# Nanobody substitutions against a Helotiales N-methyltransferase

Target, an N-methyltransferase from Helotiales: MDTEPDYLLVRGMHSSIRLNLQHYLWKDGLGYLIHPSIPLPRPDSRIADLGTGTGIWLLDLASQLPATTQLYGFDIFPSQYPHAAHLPPNITLSVLDNLQPEPPKDLQGTFDIVHLRLWLGVVPNGDPIALLTHALKLLRRK

Starting nanobody, numbered sequentially: QVQLVESGGGLVQPGRSLRLSCAASGYTVSNYINAWYRQAPGKQRELVASIFGDGMTFYADSVKGRFTISRDNGKNTVYLQMNSLKPEDTAVYYCNVYGTDYWGQGTQVTVSS

Computed backbone of the complex, before any changes:
Amino acid sequence: MDTEPDYLLVRGMHSSIRLNLQHYLWKDGLGYLIHPSIPLPRPDSRIADLGTGTGIWLLDLASQLPATTQLYGFDIFPSQYPHAAHLPPNITLSVLDNLQPEPPKDLQGTFDIVHLRLWLGVVPNGDPIALLTHALKLLRRK
Amino acid sequence: QVQLVESGGGLVQPGRSLRLSCAASGYTVSNYINAWYRQAPGKQRELVASIFGDGMTFYADSVKGRFTISRDNGKNTVYLQMNSLKPEDTAVYYCNVYGTDYWGQGTQVTVSS
């Protein structure tokens, strides 16, 4: 049974270094940040990163997309977030438990793209339903 | 260390206006979602308004068209302009970094004839 405590117990400065290293290892292996088959967002597209950790995926993405793109990072542990003085102006961070299937109403239907990475060991009992429900509710309806 | 200090509450007559301020320190308001909540006696704390990093706003139905959330990034301050106040708006108003346990101490707004 996967539980929140195991994930929580590894959070700290050493976890920040590990998460940043994992990002670049994944990027090297995949060769992309957003899969090439996903349409290029509008210039002002809103992109959410769930379980953003240190925010490194968003920071890397911000270097490659127009500054009009609005990038959002969500995690339950803000202690891993970069010091505020060094965030690009188009990155917004917030605290949110993405394992709650109903996100707050003010966030629902507001995002064009929702990104999920490295959740396999975090979802309870290996069951992604709550996470996926949460992500779907963040997406704009077509 | 995150600190949030609300000011601007008071006693006003119905139909009048107040402007609440939330002076923030320890984080940059434009890189986080900031919110105003309120709690009337005997009621649960409720979200009033939020402002997103890109300036998008959200309002509770009970305050739409009367209240405006805004911010001044240079002063690291979040505001709530409250127009056309009603007795039902009487509450303690709290500034919050959305989703966190970082709250101000609150400022009392009382709307009474």
């Amino acid at each position: 049974m996967d539980t929140e405590p195991d994930y929580l117990l590894v959070r700290g400065m050493h976890s920040s270094i590990r998460l940043n290293l994992q990002h670049y290892l994944w990027k090297d292996g995949l060769g992309y940040l957003i899969h090439p088959s996903i349409p290029l967002p509008r210039p002002d597209s809103r992109i959410a990163d769930l379980g953003t950790g240190t925010g490194i995926w968003l920071l890397d993405l911000a270097s490659q997309l127009p500054a009009t793109t609005q990038l959002y990072g969500f995690d339950i542990f803000p202690s891993q977030y970069p010091h505020a003085a060094h965030l690009p102006p188009n990155i917004t961070l917030s605290v949110l438990d993405n394992l709650q299937p109903e996100p707050p109403k003010d966030l629902q239907g507001t995002f064009d793209i929702v990104h999920l990475r490295l959740w396999l060991g975090v979802v309870p009992n290996g069951d992604p339903i709550a996470l996926l429900t949460h992500a779907l509710k963040l997406l704009r309806r077509k | 260390q995150v600190q949030l200090v609300e000011s601007g509450g008071g006693l006003v007559q119905p139909g009048r206006s107040l402007r609440l301020s939330c002076a923030a320190s320890g984080y940059t308001v434009s890189n986080y979602i900031n919110a105003w909540y309120r709690q009337a006696p005997g009621k649960q704390r409720e979200l009033v308004a939020s402002i997103f990093g890109d300036g998008m706003t959200f309002y509770a139905d009970s305050v739409k068209g009367r209240f405006t959330i805004s911010r001044d990034n240079g002063k690291n301050t979040v505001y709530l302009q409250m127009n056309s106040l009603k007795p039902e708006d009487t509450a303690v108003y709290y500034c919050n970094v959305y989703g966190t346990d970082y709250w101000g101490q609150g400022t009392q707004v009382t709307v009474s004839s």

All structures and binding effects here come from computation, not measurement.

Step 1. Changing the binder's asparagine 31 to leucine (CDR1) and methionine 56 to tyrosine (CDR2) is predicted to be harmful. Asn31 rests on target Leu87 and hydrogen bonds to the backbone of Pro88 and Ile91, which a leucine side chain cannot do. Met56 lies against target Arg46 and Thr110. The variant has no reliable pose, and neither substitution can be blamed alone. The starting design remains the template, the best design so far.

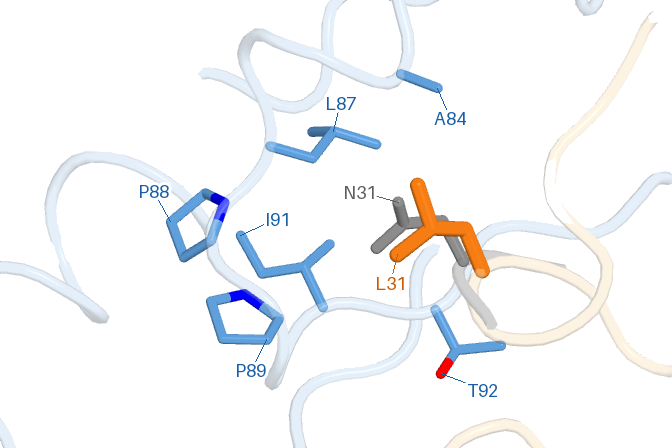
Asparagine 31 to leucine, with the old side chain gray, the new one orange, and target residues including Leu87, Pro88 and Ile91 blue. Throughout, dashed lines are the polar contacts of just the one model drawn; the text counts only contacts that most of the models share.

Step 2. Substituting asparagine 31 to arginine is predicted to destabilize the complex. No dependable pose emerges. Arginine can donate hydrogen bonds, but is probably too long to meet the target backbone where the short amide does. The template keeps Asn31.

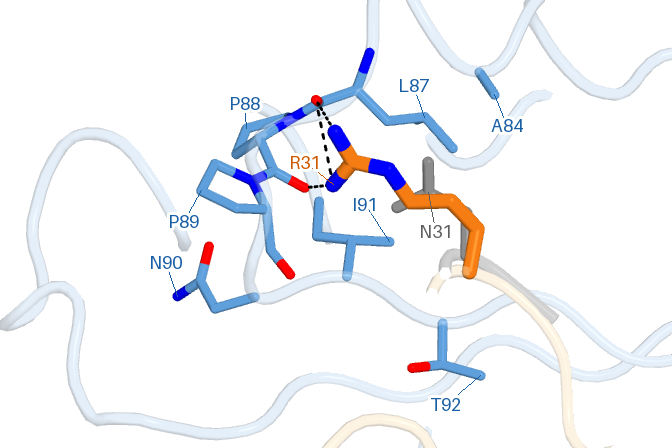
Asparagine 31 to arginine, beside target Leu87, Pro88 and Ile91.

Step 3. In CDR1, tyrosine 32 to tryptophan is predicted to be helpful. Tyrosine leans on target Leu93, while the larger indole also covers Tyr81 and Ser94. Binder Ile33 gains a backbone-to-backbone hydrogen bond with target Leu93, suggesting that the broader ring settles the loop against that strand. Trp32 enters the template.

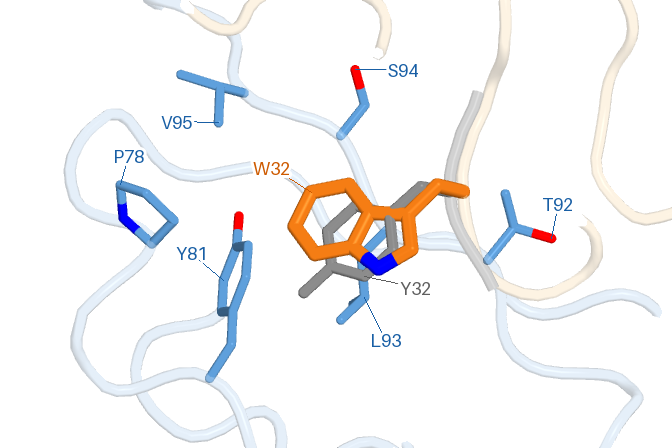
Tyrosine 32 to tryptophan, with target Tyr81, Leu93 and Ser94.

Step 4. Together, isoleucine 33 to tyrosine (CDR1) and glycine 99 to histidine (CDR3) are predicted to be very harmful. Ile33 sits against target Tyr72 and Ser94, and Gly99 only grazes target Val95. Either new ring might crowd the target's strands, but the variant cannot be placed reliably and the effects cannot be separated. Neither is kept.

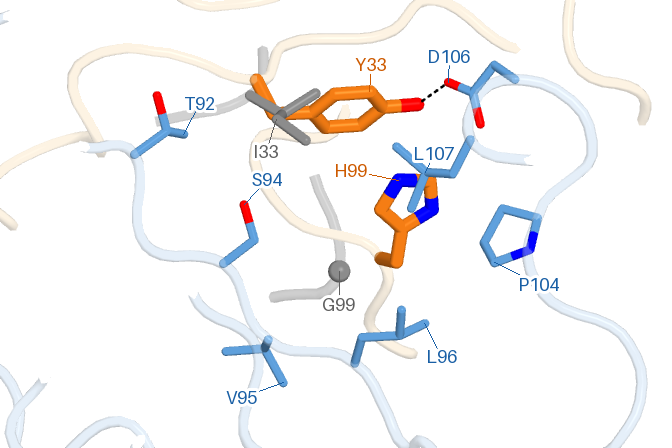
Isoleucine 33 to tyrosine and glycine 99 to histidine, near target Ser94, Val95 and Leu107.

Step 5. Changing tryptophan 32 to arginine is predicted to destabilize the complex severely. The binding geometry becomes uncertain. A flexible, charged chain presumably cannot replace the flat indole surface over target Tyr81, Leu93 and Ser94. Trp32 stays.

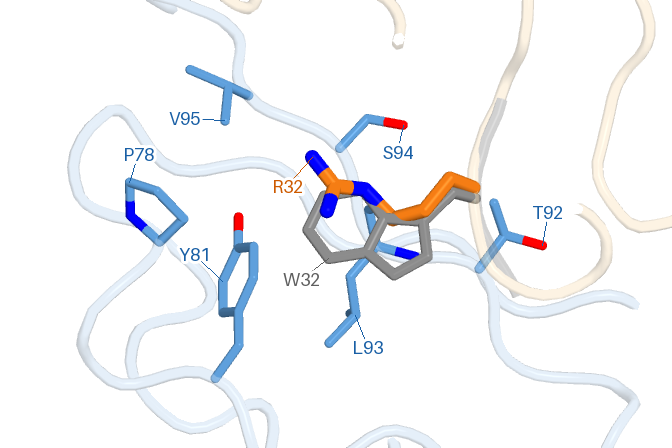
Tryptophan 32 to arginine, with target Tyr81, Leu93 and Ser94.

Step 6. The substitution of methionine 56 to glutamine is predicted to be harmful. Glutamine hydrogen bonds to target Arg46, which binder Phe52 now also touches, but methionine's packing against target Arg46 and Thr110 is gone. The polar bond apparently does not repay the lost nonpolar contact, and the template retains Met56.

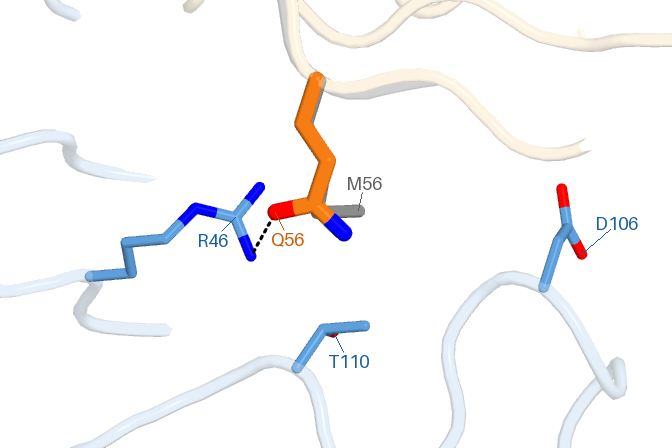
Methionine 56 to glutamine, near target Arg46 and Thr110.

Step 7. In CDR3, threonine 100 to tyrosine is predicted to destabilize the complex. Threonine sits against target Val95, whereas the ring only brushes it. Elsewhere, binder Ile33 reaches target Phe74, binder Phe52 reaches target Asp106, and binder Tyr98 gains a backbone hydrogen bond with target Val95. Given these gains, the contacts do not fully explain the result. Thr100 remains.

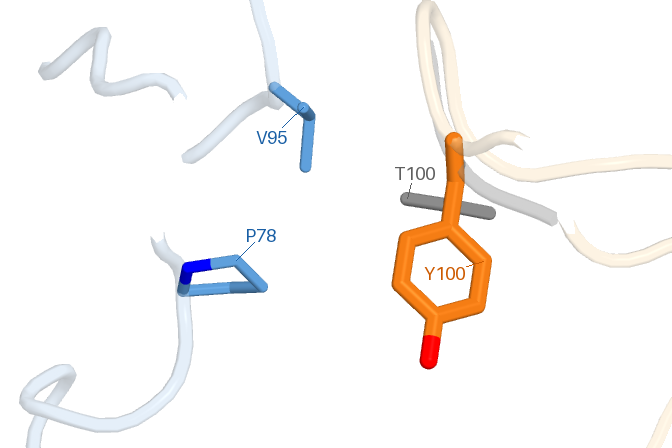
Threonine 100 to tyrosine, beside target Pro78 and Val95.

Step 8. Changing isoleucine 33 to methionine is predicted to be harmless, with no clear benefit. The residue keeps its backbone bond to target Leu93 and its contact with Ser94, while trading Tyr72 for Leu107. Binder Asp54 adds a backbone hydrogen bond to target Tyr72. This looks like an even exchange between nonpolar side chains, and the template keeps Ile33.

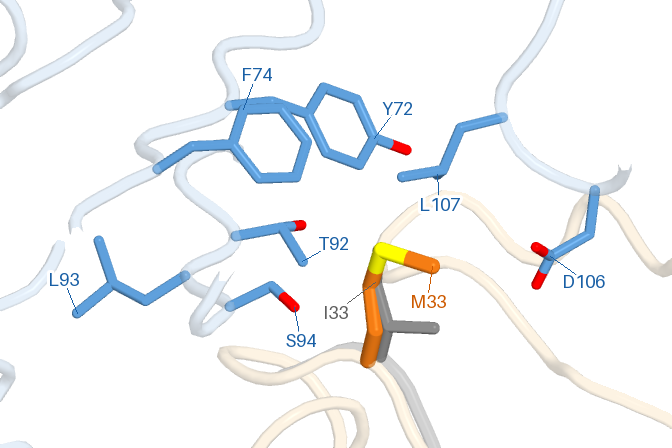
Isoleucine 33 to methionine, among target Tyr72, Ser94 and Leu107.

Step 9. The CDR3 substitution of tyrosine 98 to isoleucine is predicted to be very harmful. Tyrosine lies across target Pro104, Asp106 and Leu107 and hydrogen bonds to that aspartate. The variant gives no trustworthy pose, but a short, branched hydrocarbon probably lacks the reach and polarity this site favors. It is not carried forward.

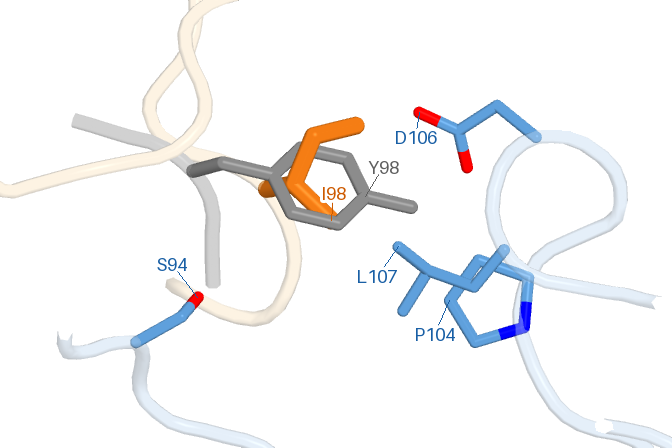
Tyrosine 98 to isoleucine, with target Pro104, Asp106 and Leu107.

Step 10. In CDR2, methionine 56 to tryptophan and phenylalanine 58 to glutamate are jointly predicted to destabilize the complex greatly. In the template, Met56 meets target Arg46 and Thr110, and Phe58 rests on target Lys105 and Asp106. Glutamate may be repelled by that aspartate, and tryptophan may be too bulky. With paired substitutions and no reliable pose, the cause stays open. Both are dropped.

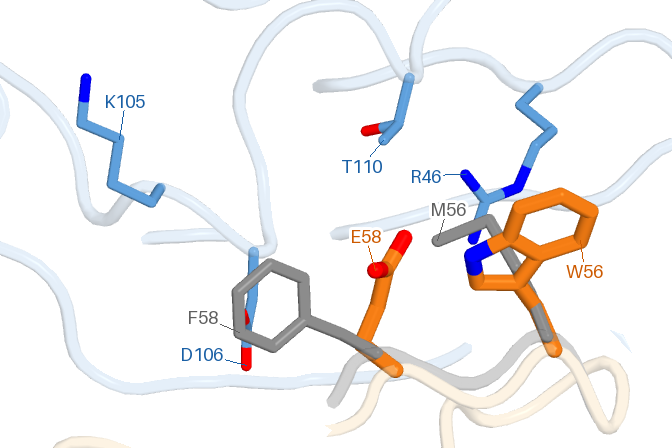
Methionine 56 to tryptophan and phenylalanine 58 to glutamate, near target Arg46, Lys105, Asp106 and Thr110.

Step 11. Substituting phenylalanine 52 to histidine in CDR2 is predicted to be harmful. Phenylalanine nestles against target Tyr72 and Leu107. Histidine still touches Tyr72 and hydrogen bonds to it and to target Asp106, but loses Leu107. The backbone of binder Gly53 also gains a bond to target Thr92. Covering the hydrophobic patch seems to matter more than these polar additions, so Phe52 stays.

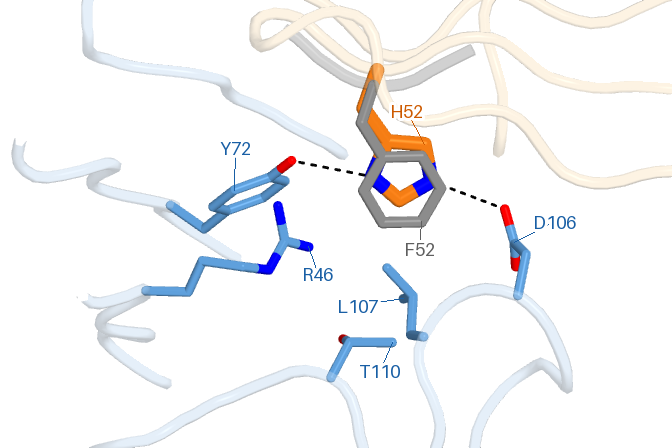
Phenylalanine 52 to histidine, with target Tyr72, Asp106 and Leu107.

Step 12. Changing asparagine 31 to isoleucine is predicted to destabilize the complex. Isoleucine contacts target Ala84, Leu87 and Leu93 and preserves the main-chain bond to Leu93. However, the side-chain bonds to the backbone of target Pro88 and Ile91 disappear, and the extra packing apparently cannot compensate. The template is unchanged.

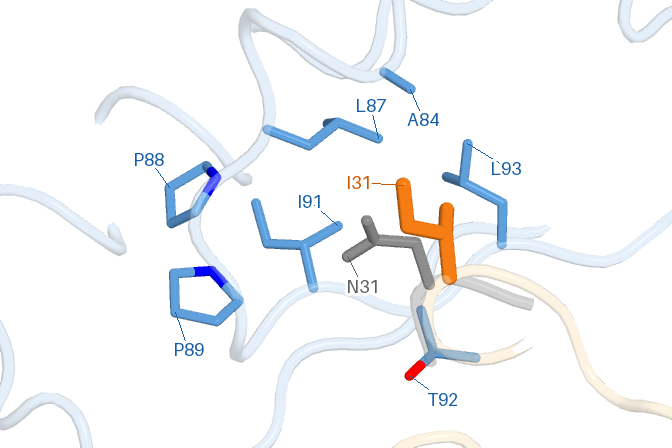
Asparagine 31 to isoleucine, among target Ala84, Leu87, Pro88, Ile91 and Leu93.

Step 13. The substitution of phenylalanine 52 to valine is predicted to be very harmful. The variant cannot be positioned with confidence. Valine is nonpolar but probably too small to span target Tyr72 and Leu107. Taken with the histidine result, this suggests a need for both size and hydrophobicity. Phe52 is retained.

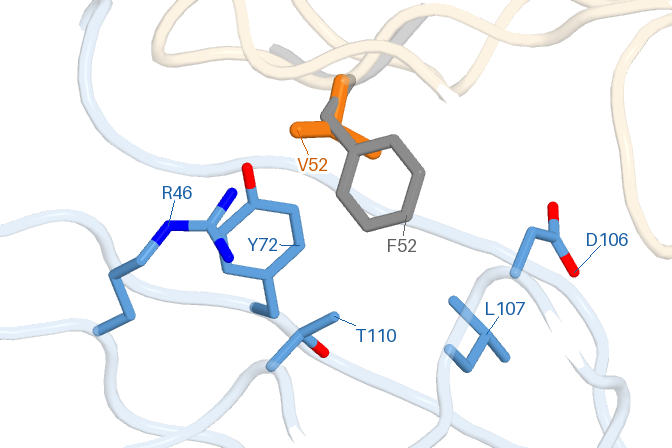
Phenylalanine 52 to valine, laid onto the template's pose near target Tyr72 and Leu107.

Step 14. Changing phenylalanine 58 to arginine is predicted to stabilize the complex. The ring simply lies on Lys105 and Asp106 of a target helix. Arginine stays against Asp106 and hydrogen bonds to its backbone and to target Thr110, and its positive charge may suit the nearby acid. These gains seem to outweigh the losses: binder Met56 leaves target Thr110, and binder Tyr98 loses its packing and hydrogen bond with target Asp106. Arg58 joins the template.

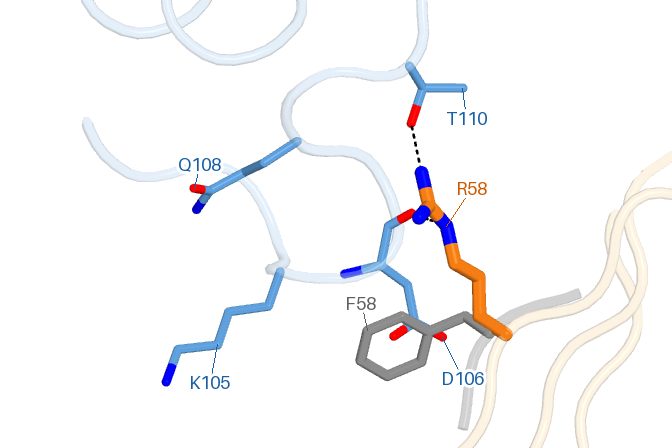
Phenylalanine 58 to arginine, beside target Lys105, Asp106 and Thr110.

Step 15. Substituting asparagine 31 to glycine is predicted to destabilize the complex severely. No reliable pose results. Glycine offers neither the amide that bonds to target Pro88 and Ile91 nor any side chain to lay on Leu87, and it may loosen CDR1. That could explain why it fares worse than the larger replacements. Asn31 stays.

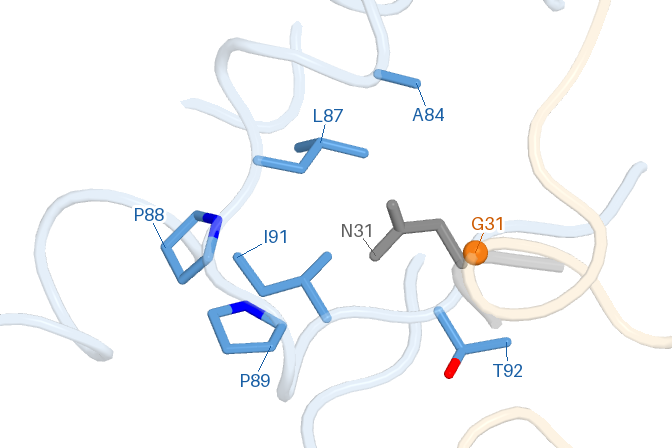
Asparagine 31 to glycine, with target Leu87, Pro88 and Ile91.

Step 16. Made together, serine 30 to arginine (CDR1) and tyrosine 98 to arginine are predicted to be helpful. Ser30 only skims target Pro89, Ile91 and Thr92, whereas Arg30 lies on Pro89 and hydrogen bonds to its backbone. Binder Arg98 keeps tyrosine's backbone bond to target Ser94, exchanges Leu107 for Pro104, and forms a salt bridge with Asp106. Binder Ile33 and Phe52 pick up target Phe74 and Thr110 respectively, and the backbone of binder Gly53 bonds to target Tyr72. Either arginine or both could supply the benefit, and both enter the template.

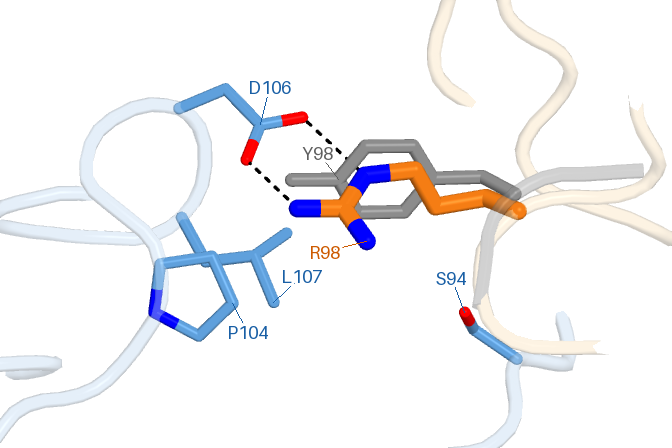
Tyrosine 98 to arginine, with target Ser94, Pro104, Asp106 and Leu107.

Step 17. Changing arginine 98 to aspartate is predicted to be very harmful. The backbone bond to target Ser94 survives, but the salt bridge gives way to a negative charge close to target Asp106. The contacts just gained by binder Ile33, Phe52 and Gly53 also vanish. Charge repulsion is a likely cause, and the template keeps Arg98.

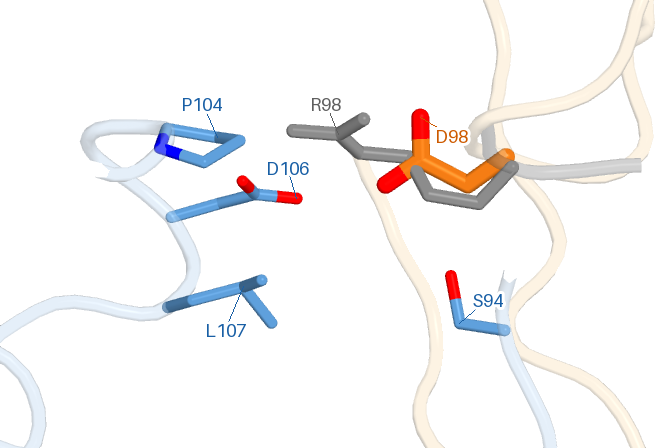
Arginine 98 to aspartate, near target Ser94, Pro104 and Asp106.

The best design overall is the template from step 16, carrying Arg30, Trp32, Arg58 and Arg98. Its interface is modelled with confidence, and its complex is predicted to be far more stable than the starting one.

Final nanobody: QVQLVESGGGLVQPGRSLRLSCAASGYTVRNWINAWYRQAPGKQRELVASIFGDGMTRYADSVKGRFTISRDNGKNTVYLQMNSLKPEDTAVYYCNVRGTDYWGQGTQVTVSS

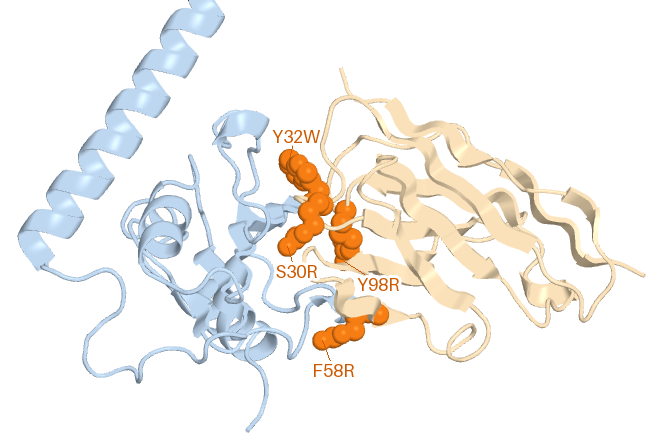
The whole final complex, with the target pale blue, the binder pale orange, and side chains that differ from the start as orange spheres.

Along the target's loop and strand from Leu87 to Val95, the predictions favor a binder with a short amide at position 31 to bond to the backbone, a broad aromatic at 32, and a nonpolar chain such as isoleucine or methionine at 33. Compact threonine is preferred to tyrosine at 100. In CDR2, they favor a hydrophobic ring at 52 over target Tyr72 and Leu107, and methionine at 56 against target Arg46, which also forms a salt bridge with the binder's unvaried Asp54. Around target Asp106, they favor long, positively charged hydrogen-bond donors at 58 and 98, although the gain with Arg98 appears only alongside Arg30.

The predictions argue against replacing binder Asn31, putting arginine at 32, shrinking the side chain at 52, or trading nonpolar packing for hydrogen bonds at 52 or 56. They also disfavor an acidic or short nonpolar residue at 98. Rings at 33, 56 and 99 and an acid at 58 are suspect, but that evidence comes only from paired substitutions.